Engineer: The target is a bacterial PIN domain-containing protein: MALKLLVDTNIIIYHANGDQTLSNYLDKNHIHVSVFSEMELLSYSKITVQEEILLKEYLNAVTIIGFTDQLKNRAIELRRKFNLKLLDAIIAATSLEYGYTFFTADEDFRKIDNFDFVLYKR

The starting design is an 89-residue minibinder: NLMTPQELSLWAQMGGAAFHQIRGFLREFPESPEMQELARRSEEGYARLQELLRRPKTDEVIRQIDRVVNRQFDLYKEADQLAQRLAAQ

Predicted complex (target, then binder):
């Protein structure tokens, strides 16, 4: 099973910390992470040295997706249309532009019309 | 034991994801008859999955959901391989 997935920061934290349910369903798939999600994770002010090592190891094993003018324009449109936080708009734009299936713990993405995503609540 | 409701929900959503990614391949290669057929079969499976998800979650319904989701993954694998071949032309 090799779906192309985009995962958010909470999913990364759960998966990197050994969540067995996520491991059963994610370990066989192509995981992508927005560079902005990487920045958010590694810039957390209370991150410990051990947490940083774990997250960097995780992020080295996935595909990091950069920012483009095309993603910028899509994110502006989505943010305006659905009243999204900036990062959420960037993540949704990345999912839609590349055809990645977005994994999140955040129900608020339901407010985006015709946006297919996987909700995982721990 | 049996799948927890959370595990079943995740598994079913993965089946839906497979279908939506196959639709993405069809949008990329809309004139491929092979891709059209894979997408049609995947759409049938997705409709069945949605119908099963509305039913009470008995052991039999859970087994049927699992079967449908596995078929969606098989279709996805075929569609992905086809897409790679078409892109190489």
């Amino acid at each position: 099973m090799a779906l192309k997935l985009l995962v958010d920061t909470n999913i990364i934290i759960y998966h990197a910390n050994g969540d067995q349910t996520l491991s059963n369903y994610l370990d066989k798939n192509h995981i992508h992470v927005s560079v902005f999600s990487e920045m958010e994770l590694l810039s957390y002010s209370k991150i410990t040295v051990q947490e940083e090592i774990l997250l960097k190891e995780y992020l080295n094993a996935v595909t990091i997706i950069g920012f483009t003018d095309q993603l910028k324009n899509r994110a502006i449109e989505l943010r305006r249309k659905f009243n999204l936080k900036l990062l959420d708009a960037i993540i949704a734009a990345t999912s839609l532009e590349y055809g990645y299936t977005f994994f999140t713990a955040d129900e608020d993405f339901r407010k985006i019309d015709n946006f297919d995503f996987v909700l995982y609540k721990r | 034991n049996l799948m927890t409701p959370q595990e079943l929900s995740l598994w079913a959503q993965m089946g839906g994801a497979a279908f939506h990614q196959i639709r993405g391949f069809l949008r990329e290669f809309p004139e491929s008859p092979e891709m059209q057929e894979l997408a049609r079969r995947s759409e049938e499976g997705y409709a069945r999955l949605q119908e099963l998800l509305r039913r009470p979650k008995t052991d039999e319904v859970i087994r049927q959901i699992d079967r449908v989701v596995n078929r969606q993954f098989d279709l996805y694998k075929e569609a992905d391989q086809l897409a790679q071949r078409l892109a190489a032309q």

Where do they meet?

Analyst: The site spans the target's N-terminal residues, a helix carrying Tyr25, strand residues including Thr101 and Phe103, and the stretch from Asp116 to the C-terminus. The binder faces it with helices 1 and 3. All structures and binding outcomes here come from computational prediction, not measurement.

Engineer: The first trial is Phe73→Val in binder helix 3. Is it worth synthesizing for tighter binding?

Analyst: No, it is predicted to bind worse. Phe73 packs against the target's Met1, and the short, branched valine may not reach that far. The variant has no reliable predicted placement, so that explanation is tentative. The starting design remains the reference, the best so far, on which each mutation is made.

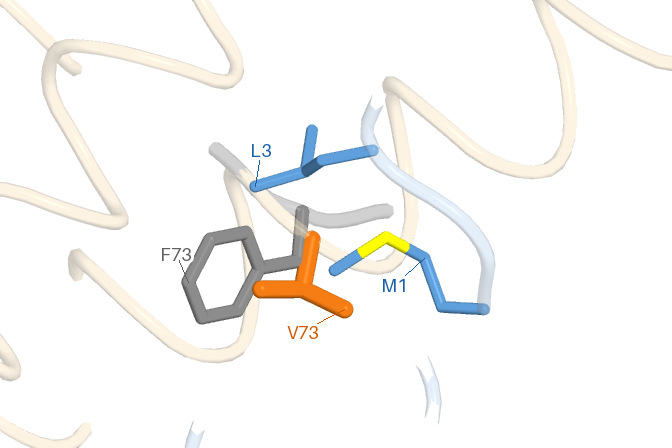
Phe73→Val near target Met1 and Leu3, with the old side chain gray, the new one orange and target residues blue. In every panel, a dashed line is a polar contact in that particular model; some don't hold up in repeat predictions, and the text doesn't count them.

Engineer: Is His20→Asn, in helix 1, an upgrade or a downgrade?

Analyst: A predicted upgrade, and it becomes the reference. Like histidine, asparagine packs against the target's Asp116 and hydrogen-bonds to it, while binder Met14 gains contact with target Val118. An amide is a natural partner for a carboxylate, but the largely unchanged contacts leave the gain unexplained.

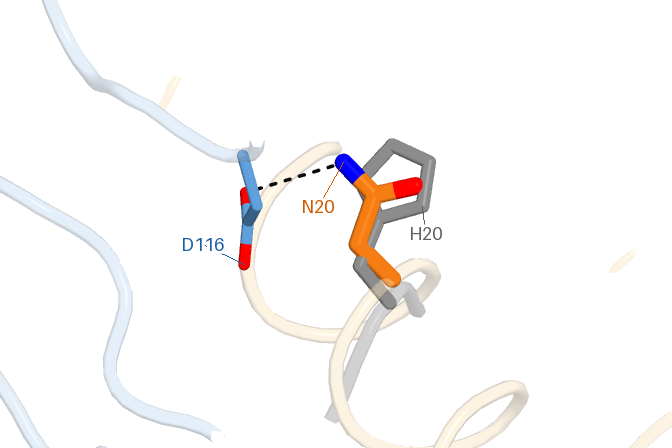
His20→Asn beside target Asp116.

Engineer: How does Gln21→Glu, next along that helix, affect the bound state?

Analyst: It is strongly destabilised in the prediction, so Gln21 stays. Glutamine hydrogen-bonds to the target's Lys4 backbone and to Thr101, whereas the variant finds no dependable binding position. Glutamate has nearly the same shape, which suggests that losing the amide's hydrogen-bond donor, or adding a charge here, is costly.

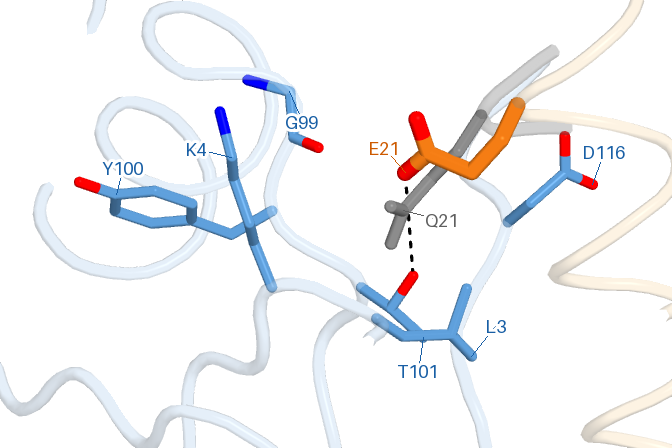
Gln21→Glu among target Leu3, Lys4, Thr101 and neighbouring residues.

Engineer: Does Gln13→Val, also in helix 1, weaken or strengthen binding?

Analyst: It is predicted to weaken it greatly, and is dropped. Gln13 lies against the target's Val118 and hydrogen-bonds to the Leu119 backbone. Valine's side chain cannot make that bond and is less comfortable in a helix. Either could matter, but the modelled arrangement is too uncertain to tell.

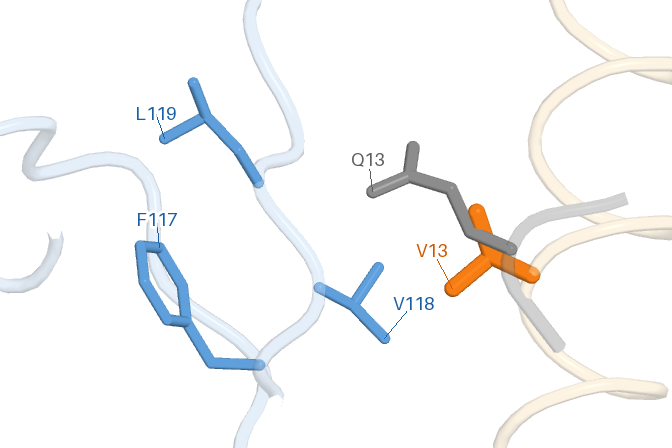
Gln13→Val beside target Phe117, Val118 and Leu119.

Engineer: What does Phe73→Leu do to the association with the target?

Analyst: The predicted association holds steady, and Phe73 stays. Leucine covers the target's Met1 and Leu3 as phenylalanine does in the reference, though binder Met14 loses Val118. Taken with valine, this suggests that the position needs hydrophobic reach rather than an aromatic ring.

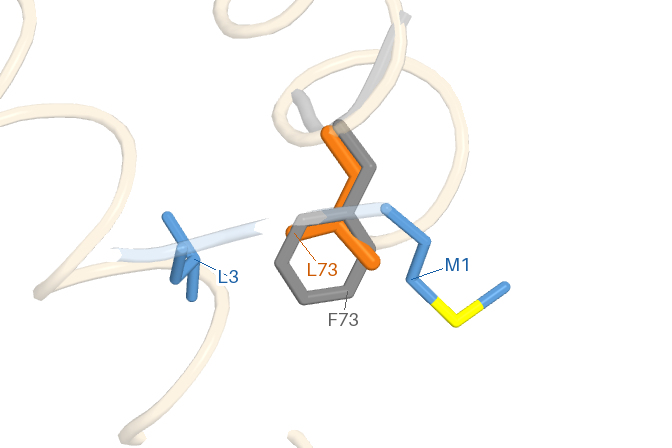
Phe73→Leu beside target Met1 and Leu3.

Engineer: Would Gln21→Arg be worth making for tighter binding?

Analyst: No, the prediction is weaker binding, so the reference stands. Arginine gives up the hydrogen bonds to the target's Lys4 backbone and Thr101, instead packing against Gly99 and bonding to its backbone. Binder Met14 also trades target Val118 for Tyr25. Arginine can donate hydrogen bonds, but seems too long to make the ones glutamine does.

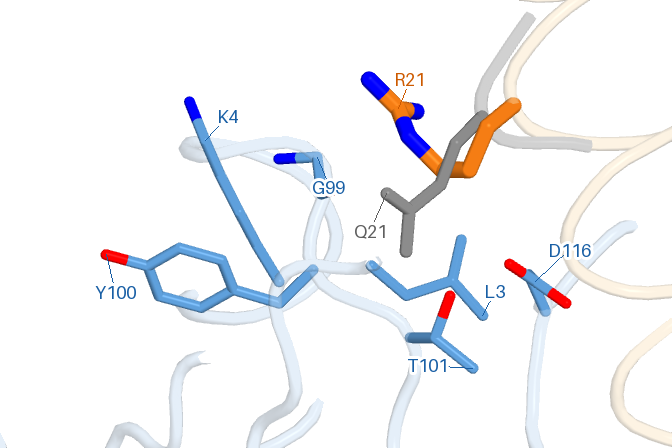
Gln21→Arg among target Lys4, Gly99, Thr101 and neighbouring residues.

Engineer: Upgrade or downgrade for Tyr76→His, in helix 3?

Analyst: A computed upgrade, carried forward alongside Asn20. Tyrosine packs against the target's Ala2 and Leu3 and hydrogen-bonds to the Ala2 backbone. Histidine keeps only the Leu3 contact, while binder Lys77 picks up target Met1. The smaller ring may fit more easily against the target's N-terminus, though the contacts alone don't account for the improvement.

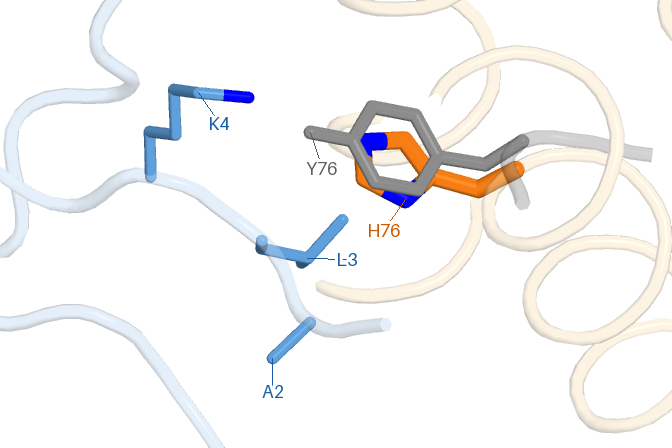
Tyr76→His beside target Ala2, Leu3 and Lys4.

Engineer: How would you characterise the bound state with Gln81→Ile, further along helix 3?

Analyst: Essentially unaltered in the prediction, so Gln81 stays. Neither side chain has a lasting contact with the target, leaving the added hydrophobic surface without a partner. Elsewhere, the target's Met1 exchanges binder Lys77 for Trp11.

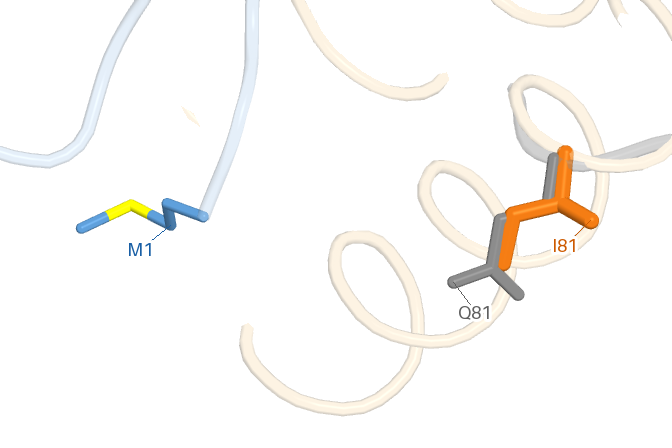
Gln81→Ile with target Met1.

Engineer: Does Asn20→Arg strengthen binding or weaken it?

Analyst: Neither; predicted binding is steady, and Asn20 stays. Arginine still packs against the target's Asp116, replacing the neutral hydrogen bond with a salt bridge. Binder Gln21 loses target Leu3, and target Met1 again swaps Lys77 for Trp11. The cost of desolvating and ordering a long, charged side chain may offset the attraction.

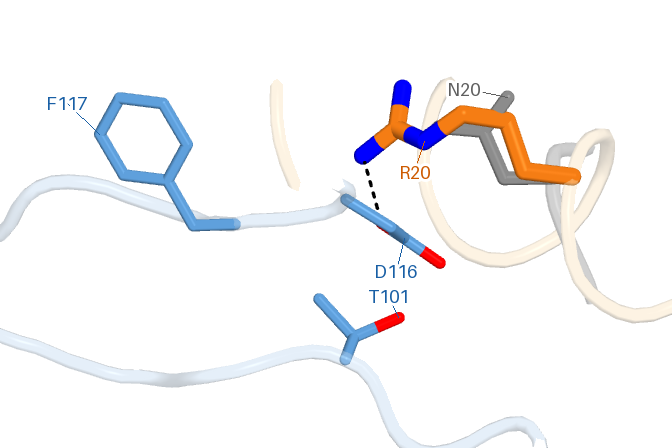
Asn20→Arg near target Thr101, Asp116 and Phe117.

Engineer: Does Met3→Ile, in the binder's N-terminal loop, alter the association?

Analyst: Not appreciably, by the prediction, and it is not kept. Both side chains only graze the target's Tyr25, probably too lightly for their shapes to matter. Binder Gln21 loses target Leu3 and binder Lys77 loses target Met1, without evident cost.

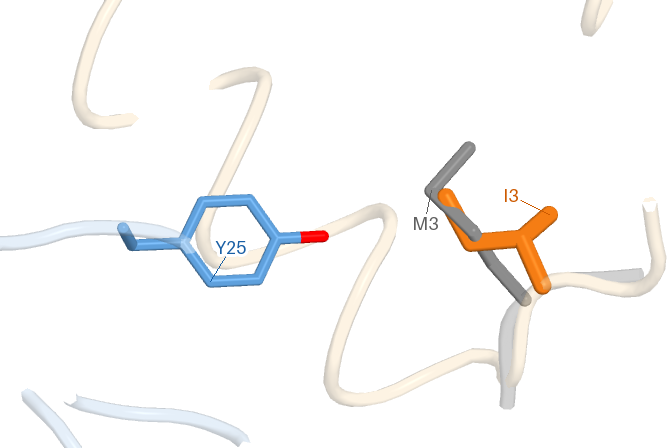
Met3→Ile near target Tyr25.

Engineer: Is Trp11→Gln, in helix 1, worth synthesizing?

Analyst: Yes, it is predicted to bind more tightly and becomes the reference. Tryptophan rests against the target's Tyr25; glutamine keeps that packing and adds a hydrogen bond to it. Binder Met14 gains target Leu5 and Tyr25, and binder Gln6 gains target Tyr120. In helix 3, Phe73 loses target Leu3 and Lys77 loses target Met1. Replacing the bulky ring with a slender polar side chain plausibly lets helix 1 settle more snugly.

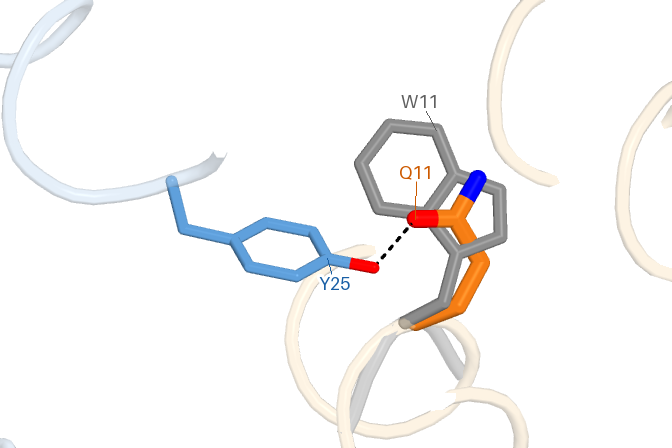
Trp11→Gln beside target Tyr25.

Engineer: Is Arg41→Gln, in helix 2, a step up or down?

Analyst: A sideways move in predicted binding, so Arg41 stays. The position is away from the target, and neither residue engages it. Removing this positive charge appears to matter little to the interface.

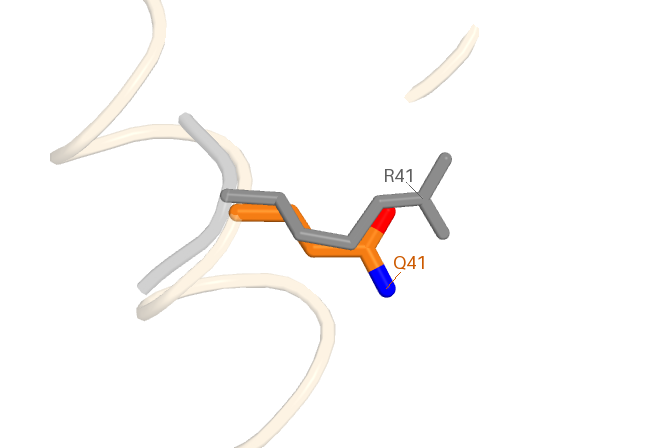
Arg41→Gln, with no target residue close enough to draw.

Engineer: What is the impact of Val69→Ser, in helix 3, on the bound state?

Analyst: Its computed stability is about the same, and Val69 stays. Neither valine nor the smaller, polar serine holds a target contact. Elsewhere, binder Glu7 gains a backbone hydrogen bond with target Tyr25, and binder Ala18 meets target Leu3. Extra contacts in a model need not mean tighter predicted binding.

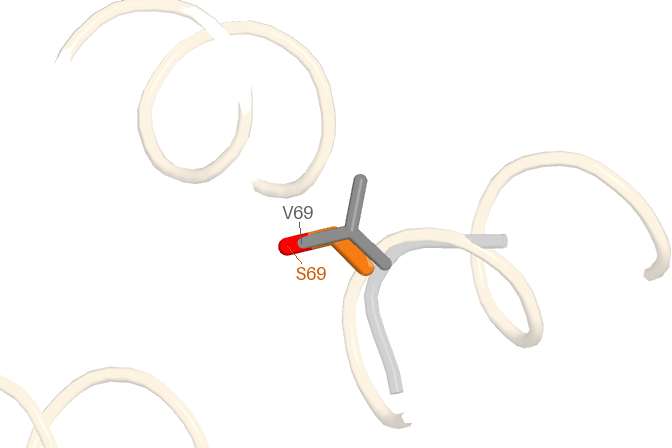
Val69→Ser, with no target residue within drawing range.

Engineer: Does Phe19→Tyr, in helix 1, weaken or strengthen binding?

Analyst: Neither, according to the prediction, so Phe19 stays. Although it sits next to Asn20, it makes no sustained contact with the target. Tyrosine makes none either, so its added hydroxyl finds no partner across the interface.

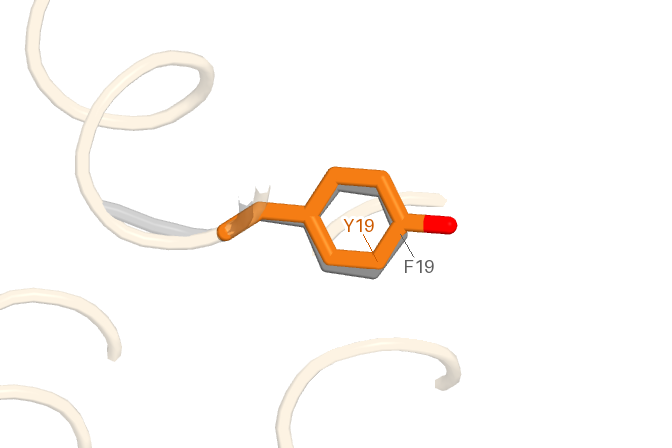
Phe19→Tyr, with no target residue near enough to show.

Engineer: How does the association respond to Arg67→Ala, in helix 3?

Analyst: It is predicted to stay much the same, and the reference is unchanged. Neither residue engages the target. Alanine suits a helix, and trimming the long, charged side chain apparently removes nothing the interface needs.

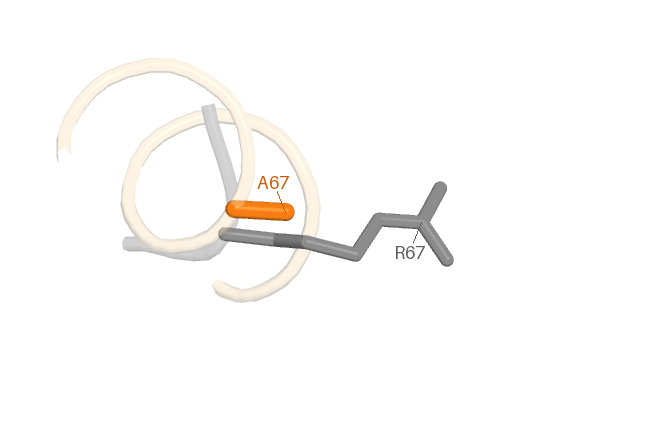
Arg67→Ala, with no target residue close enough to appear.

Engineer: If I want tighter binding, should I make Phe25→Asn in binder helix 1?

Analyst: Probably not; predicted binding looks unchanged, and Phe25 stays. Its ring just brushes the target's Lys4, and asparagine has no persistent contact there. That glancing touch seems to contribute little.

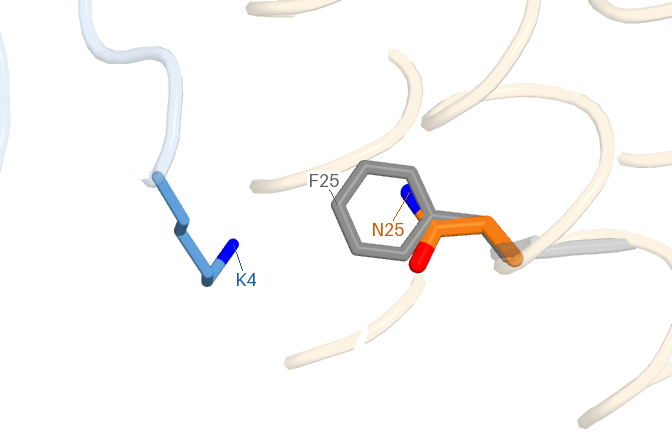
Phe25→Asn near target Lys4.

Engineer: Is Gln21→Met an upgrade or a downgrade?

Analyst: A large predicted downgrade, so Gln21 stays. In the reference it packs against the target's Leu3 and Lys4 and hydrogen-bonds to the Lys4 backbone and Thr101. Methionine is similar in size but lacks the amide, and its complex cannot be modelled with confidence. With glutamate and arginine also faring worse, the likely requirement is a neutral hydrogen-bonding group at glutamine's reach.

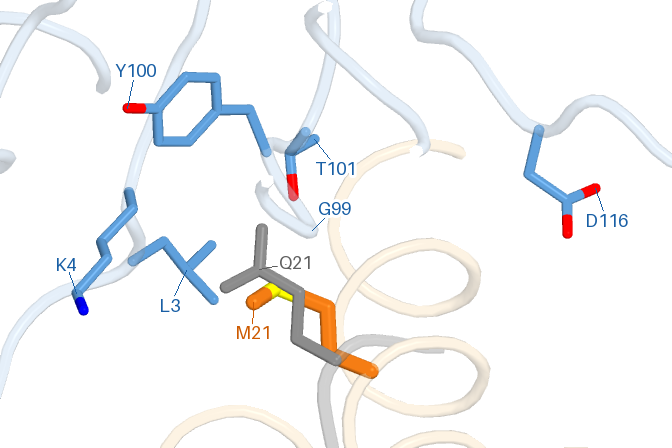
Gln21→Met among target Leu3, Lys4, Thr101 and neighbouring residues.

Engineer: Which design comes out best overall?

Analyst: The one carrying Trp11→Gln + His20→Asn + Tyr76→His, which is predicted to bind far better than the start, with a confidently modelled interface. Its sequence is: NLMTPQELSLQAQMGGAAFNQIRGFLREFPESPEMQELARRSEEGYARLQELLRRPKTDEVIRQIDRVVNRQFDLHKEADQLAQRLAAQ

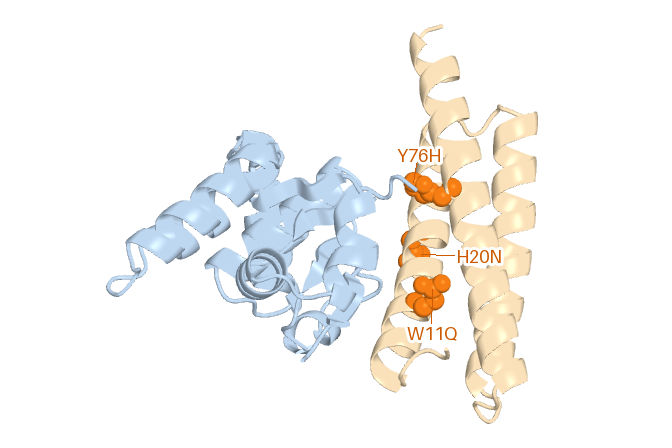
The final complex, with the target pale blue, the binder pale orange and side chains that differ from the start as orange spheres.

Engineer: So what does this target want from a binder?

Analyst: The predictions favor a helix 1 with a hydrophobic centre flanked by amides. Binder Leu10 and Met14 cover the target's Tyr25 and Phe103, with Leu10 also reaching Tyr120 and Met14 reaching Leu5 and Val118. Binder Ala17 sits against target Thr101, and binder Gln6 bonds to the target's Lys121 backbone. Those roles rest on contacts alone, since none of these positions is varied.

The strongest preferences are for binder Gln21, bonding to the target's Lys4 backbone and Thr101, and binder Gln13, bonding to its Leu119 backbone. Position 11 favors glutamine over tryptophan against target Tyr25. Position 20 favors asparagine over histidine at target Asp116, with arginine doing about as well as asparagine.

On helix 3, the predictions favor phenylalanine or leucine at 73 against target Met1, and histidine over tyrosine at 76 against target Leu3. Binder Asp80 also forms a salt bridge with target Lys4, though its contribution is untested. They disfavor valine at 13 or 73 and charged or nonpolar replacements for Gln21, and show little to gain from mutations at positions that graze or miss the target.